# Nanobody edits against an Actinomycetes GNAT family protein

Target, a GNAT family protein: MAPITVRPIHADEWERVRELRLRAVQDPVAAMAFVDSVEHTTALPDMFWRDRAAGGSDDAGDAATARQFITEDGSGTWIGTATGLRERAGDDDFEGRPVHVDGCAVVGVYVAPEHRGHGVVGALVDAIGAWAAAPVRLTVHARNARAIRGYEKAGFTVVGDEFPGTLGPTLDMRRS

Starting nanobody: EVQLVESGGGLVQAGGSLRLSCVASGIRLSRLGMAWYRQPPGNERDWVATIEYIFTFYADSVKGRFTVSRDNAKNTLYLQMNSLEPEDTATYYCWDGYNDIWGQGTLVTVSS

Predicted complex (target, then binder):
């Protein structure tokens, strides 16, 4: 296994951010993690991708509400990504539910098929937790047994009851 | 069946405001990559704004004047348009990028 590094993206990497998103939305296993399509992804102009990358980059500063992390193999190929979203008590989360306690949500998890099951998700979540200095949580489709098992291996546990999410019955999972 | 229905368009004087609505059925909007596009008379459809999770993105021509939002309880996407200019005259469409479904559009006319 080539060595794997985890880092936040840089604002000037917006083309690679777009390319990784396009790869992810075409992958049937990953499609639920990105509520998006090839058509939408390809229709967005360069300006969108520049702003999206800048907002999730290490250039966005300490007060930024989001940080996108990627994993690279030894050749610099991007093999995985996840984004942390800071949550503030009193705000709504990305599913429109109230946030009761400050924390961090993990969204947009993608790992290239050939690197799945090798600790990439755990490494990404570790980096997000360190950046946020907060416990992390995520949501997953209740019937996505593969993703649930993968998140359990990364230290998450299911909490609370199913709720109706964007793509159907959804579970919260937390890691402390 | 996924359906998107826009409303709230009309005639407004320059400097005025309008709020467009896009009501979705057959899907939940809470996380969708939803967008507003507009088609000025005699021109191609142009991107206006996108909402993804909690992030919002805007075309340069509307930044600071337009705000996209959604109300998950009403399953509705909004476009608040302030400081309207005659160049904002267009038919406005909402788009569900996941299902590649467009609404029928709502006409906005900004008079000088």

Numbering is sequential along each chain, rather than by an antibody scheme. The target site spans helices bearing Arg21, His40, Phe48 and Arg52, a hydrophobic patch around Leu85, Phe94 and Val107, and loops carrying Val35 and Thr166. All structures and outcomes here come from a prediction model, not measurement, and real binding may differ.

Each mutant is compared with the baseline, the best design so far.

## CDR2 and neighbouring loops

What does F55L do in CDR2?

Result: The mutant comes out far ahead in the prediction and becomes the baseline. Leucine keeps phenylalanine's contacts with target Ala66 and Leu85 and adds Thr65, suggesting that a smaller, branched side chain fits better. Binder Arg28 meanwhile loses its hydrogen bond to the target Pro164 backbone.

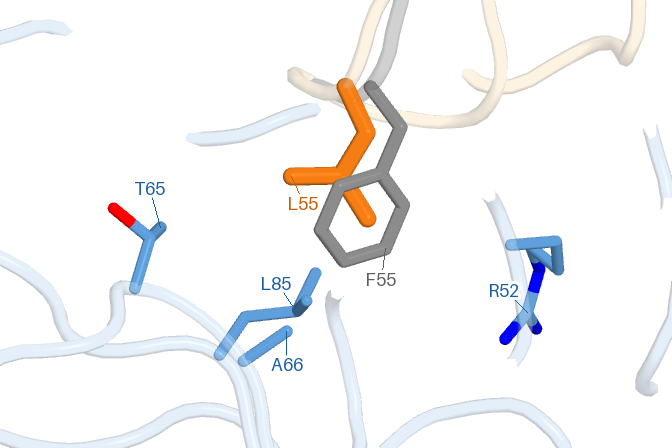
F55L, with the old side chain gray, the new one orange, and target Thr65, Ala66 and Leu85 blue. Each close-up shows one of several predicted models, with close polar atoms joined by dashes; the text counts only contacts that most of the models share.

What happens with G33Y and F57Y?

Result: The prediction is about level, so neither edit is kept. Binder Tyr33 reaches target Asp36 and His40, where glycine only grazes Val35. Binder Tyr57 lies against target Phe48, Asp51 and Arg52, as phenylalanine does. Binder Arg28 regains its hydrogen bond, while Arg31 loses one to target Thr139.

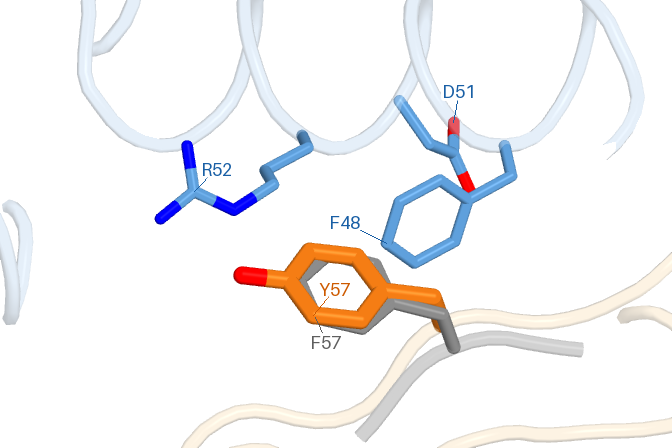
F57Y beside target Phe48, Asp51 and Arg52.

How do R31E, Y53Q, L55Y and Y98R fare together?

Result: This mutant falls far behind, with no reliable pose. In the baseline, binder Arg31 lies against target Glu95, so glutamate may bring repulsion. Binder Tyr53 covers target Leu85, Phe94 and Val107, which polar glutamine probably suits less. No edit can be singled out.

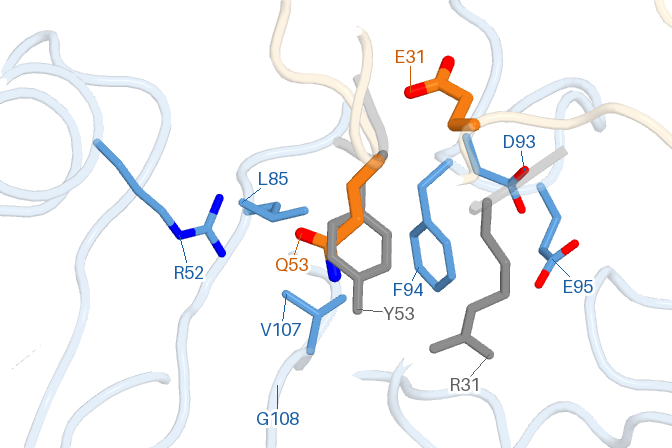
R31E and Y53Q near target Leu85, Phe94, Glu95 and Val107.

What about T50I, F57Y, Y58F and Y98V?

Result: They finish roughly even with the baseline, which stays. Binder Ile50 adds target Leu44 to threonine's Phe48 contact. Binder position 57 keeps its partners, and 58 stays peripheral. Binder Val98 holds target Val35 but trades Asp36 and Leu167 for Thr166. Gains and losses elsewhere may cancel.

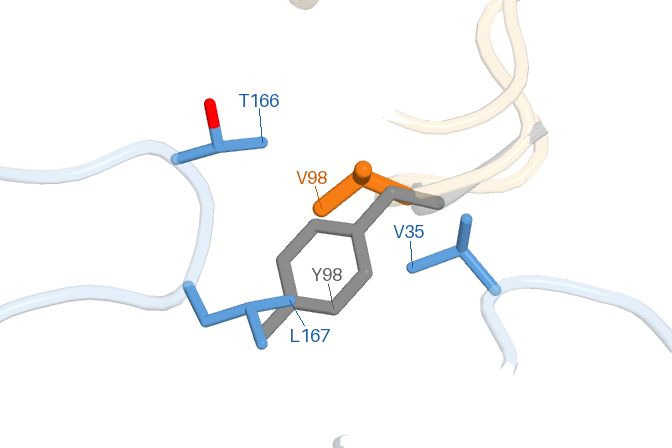
Y98V near target Val35, Thr166 and Leu167, with the old binder overlaid on the new pose.

## Around target Val35, Thr166 and Phe94

What follows from R28I and Y98A?

Result: The pair comes out ahead, and both join the baseline. Like arginine, binder Ile28 only skims the target loop around Gly165. Binder Ala98 gives up tyrosine's packing against target Val35, Asp36 and Leu167. However, binder Tyr37 now hydrogen-bonds to target His40, and binder Trp95 meets target Asp36. Less bulk may let these neighbours settle closer, though neither edit is tested alone.

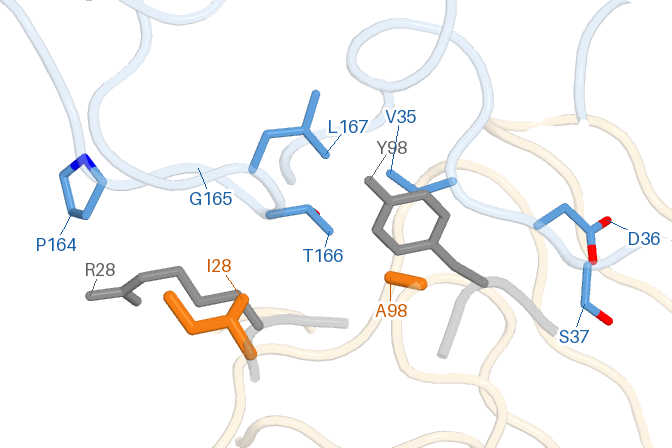
Y98A and R28I near target Val35, Asp36, Gly165 and Thr166.

Does L32I change anything?

Result: Hardly; the prediction is about even and the baseline stands. Isoleucine retains leucine's contact with target Val35 and adds Leu167, so either hydrophobic shape seems acceptable.

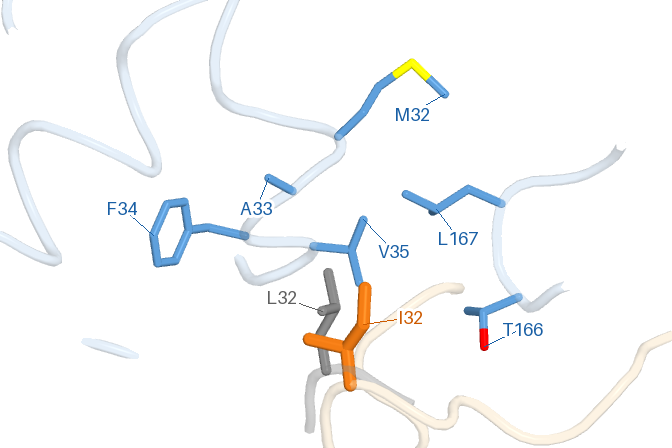
L32I beside target Val35 and Leu167.

Where do L29Q and Y53S leave the design?

Result: It lands far behind. Binder position 29 only brushes target Thr166 either way. Binder Ser53 keeps target Phe94 but loses Leu85 and Val107, and binder Arg31 loses its backbone hydrogen bond to target Thr166. Serine is plausibly too small to cover the patch, although L29Q may contribute.

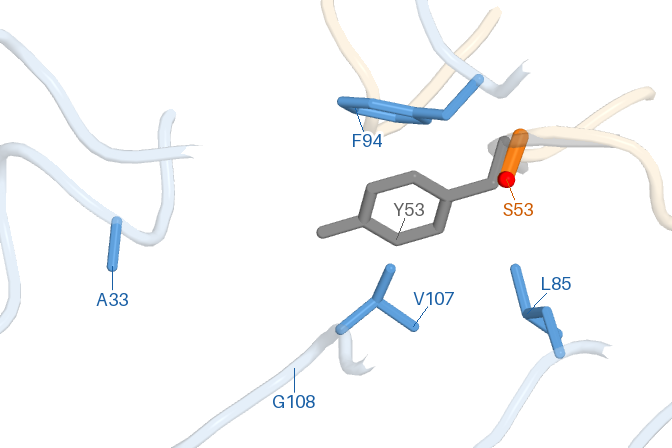
Y53S facing target Leu85, Phe94 and Val107.

What does N99Y do in CDR3?

Result: The mutant roughly ties and is set aside. Asparagine has no consistent target partner and tyrosine only grazes target Thr166, apparently too little to matter.

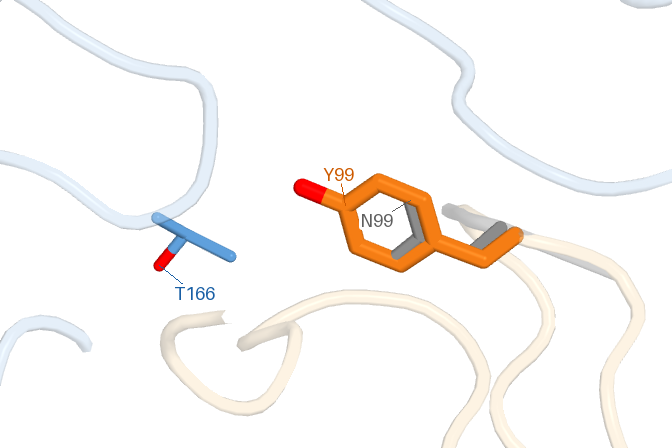
N99Y near target Thr166.

How does the design respond to I28F, L32N, Y53R and W95L?

Result: It comes out far behind. Binder position 28 stays marginal, Asn32 loosens on target Val35, and binder Arg53 loses target Leu85. Binder Leu95 scarcely reaches target His40, which tryptophan packs against, and binder Tyr37 loses that partner too. New backbone hydrogen bonds appear, but seemingly cannot replace the lost packing.

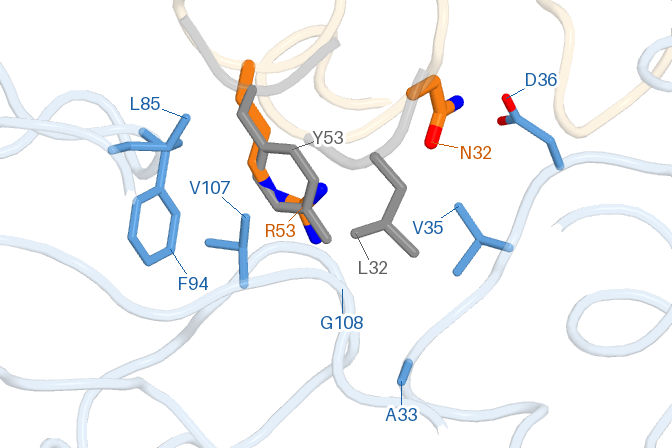
Y53R and L32N near target Val35, Leu85, Phe94 and Val107.

What comes of replacing two glycines, G33L and G97A?

Result: The prediction barely moves, and the baseline is unchanged. Binder Leu33 gains target Val35 and Asp36, while binder Ala97 firms up a glancing contact with Val35. Binder Trp95 loses target Asp36, perhaps offsetting this.

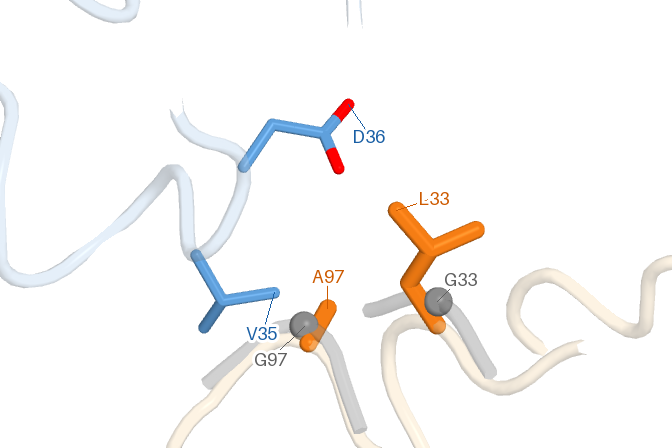
G97A and G33L beside target Val35 and Asp36.

## The target's helices and hydrophobic patch

What is the effect of I28M, E52Y, A59P and A98M?

Result: The mutant trails far behind and cannot be placed confidently. Binder Glu52 forms salt bridges with target Arg21 and Arg52, which neutral tyrosine cannot replace. That is a likely cause, since the other positions make only light contact, but proline could also distort the backbone.

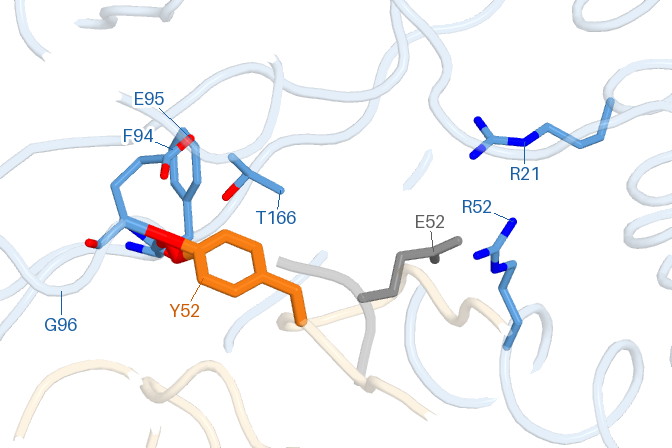
E52Y near target Arg21 and Arg52.

How do L29G and I54G compare?

Result: They come out behind. Binder Ile54 rests against target Leu85 and Phe94, whereas glycine makes no lasting contact, and binder Leu55 loses target Ala66. Binder position 29 stays marginal. Lost hydrophobic cover or floppier loops could be responsible.

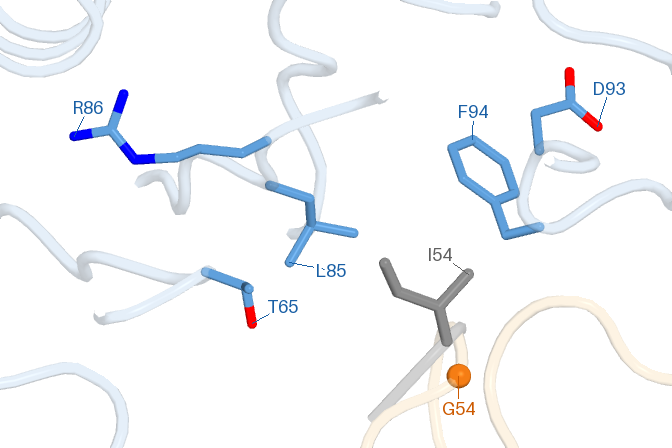
I54G beside target Leu85 and Phe94.

What do E52W and F57D bring?

Result: The prediction puts them far behind, without a dependable pose. Tryptophan removes the charge paired with target Arg21 and Arg52. Aspartate replaces a ring lying on target Phe48, Asp51 and Arg52, and might be repelled by Asp51. Either edit could explain the drop.

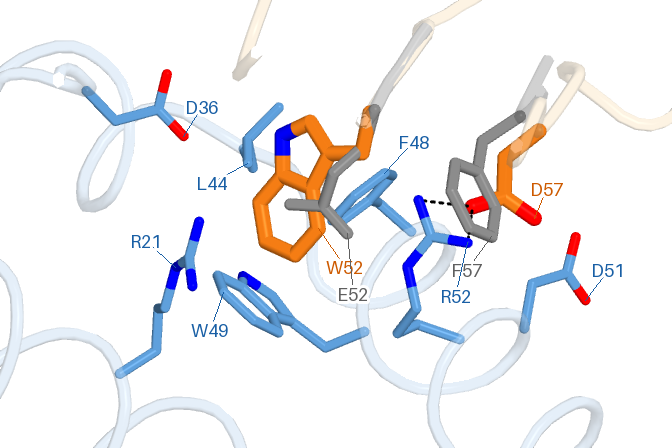
F57D and E52W near target Arg21, Phe48, Asp51 and Arg52.

And T50F, L55I, A59F and A98M?

Result: This mutant draws about level and is not kept. Binder Phe50 adds target His40, binder Phe59 closes on target Met47, and binder Met98 meets target Val35, Thr166 and Leu167. Binder Ile55, though, exchanges target Ala66 and Leu85 for Thr65, which may cancel any benefit.

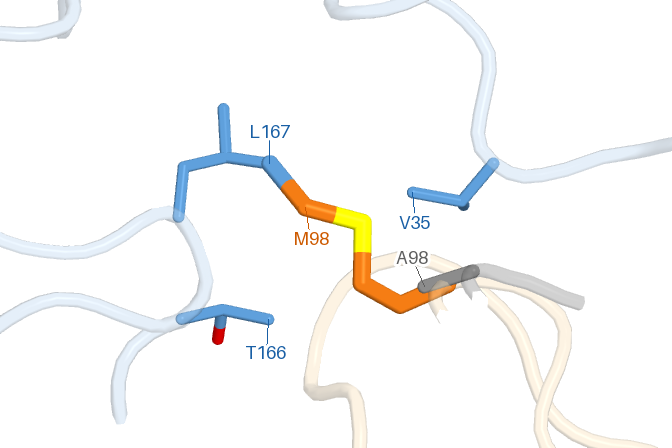
A98M beside target Val35, Thr166 and Leu167.

## CDR1 and the target's loops

What happens with S30R and F57L?

Result: The pair ends up far behind. Serine only brushes target Thr166, whereas binder Arg30 hydrogen-bonds to the target Glu95 backbone, and binder Leu57 keeps phenylalanine's partners. These contacts do not explain the drop. Losses elsewhere might, including binder Arg31's backbone bond to target Thr166 and binder Ile54's contact with target Phe94.

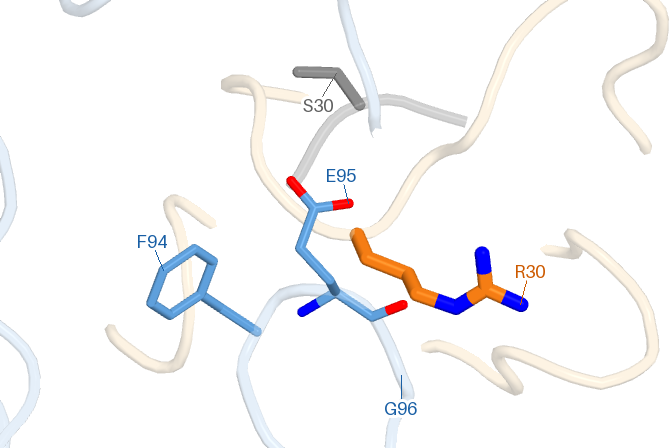
S30R near target Phe94, Glu95 and Gly96, with the old binder overlaid on the new pose.

How do L32I, G33L, M34A and N99Y fare together?

Result: They come out ahead and are carried forward. Binder Ile32 adds target Thr166 to its Val35 contact, binder Leu33 gains target Val35 and Asp36, and binder Tyr99 hydrogen-bonds to the target Thr166 backbone. Earlier mutants carrying these three edits only tie. Binder position 34 has no regular target contact before or after, so M34A may reshape the loop indirectly, or small gains may add up.

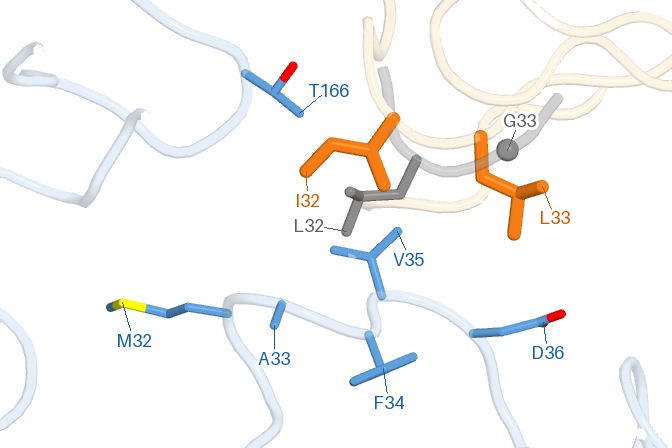
L32I and G33L beside target Val35, Asp36 and Thr166.

## The whole interface

This last mutant is the best overall, far ahead of the start in the prediction. It carries R28I, L32I, G33L, M34A, F55L, Y98A and N99Y.

Final nanobody: EVQLVESGGGLVQAGGSLRLSCVASGIILSRILAAWYRQPPGNERDWVATIEYILTFYADSVKGRFTVSRDNAKNTLYLQMNSLEPEDTATYYCWDGAYDIWGQGTLVTVSS

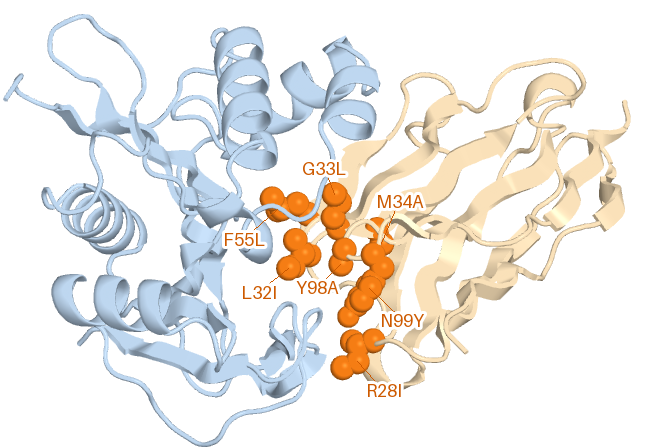
The final complex, target pale blue and binder pale orange, with side chains changed from the start as orange spheres.

The predictions favor a CDR2 that combines charge with hydrophobic cover. Binder Glu52 pairs with target Arg21 and Arg52, an aromatic ring at binder position 57 lies on target Phe48, and binder Tyr53, Ile54 and Leu55 cover the target patch around Leu85 and Phe94. Leucine at 55 is the only gain traced to a single edit.

Elsewhere, they favor binder Arg31 opposite target Glu95, aliphatic residues at binder positions 32 and 33 against target Val35, and binder Tyr37 and Trp95 at target His40. Binder position 98 appears not to need bulk.

Avoid removing the binder's acid at 52, reversing its charge at 31, or replacing its hydrophobic contacts with tiny or polar residues. Mutants doing so at 31, 52, 53, 54 or 57 come out behind in the prediction, although each also carries other edits.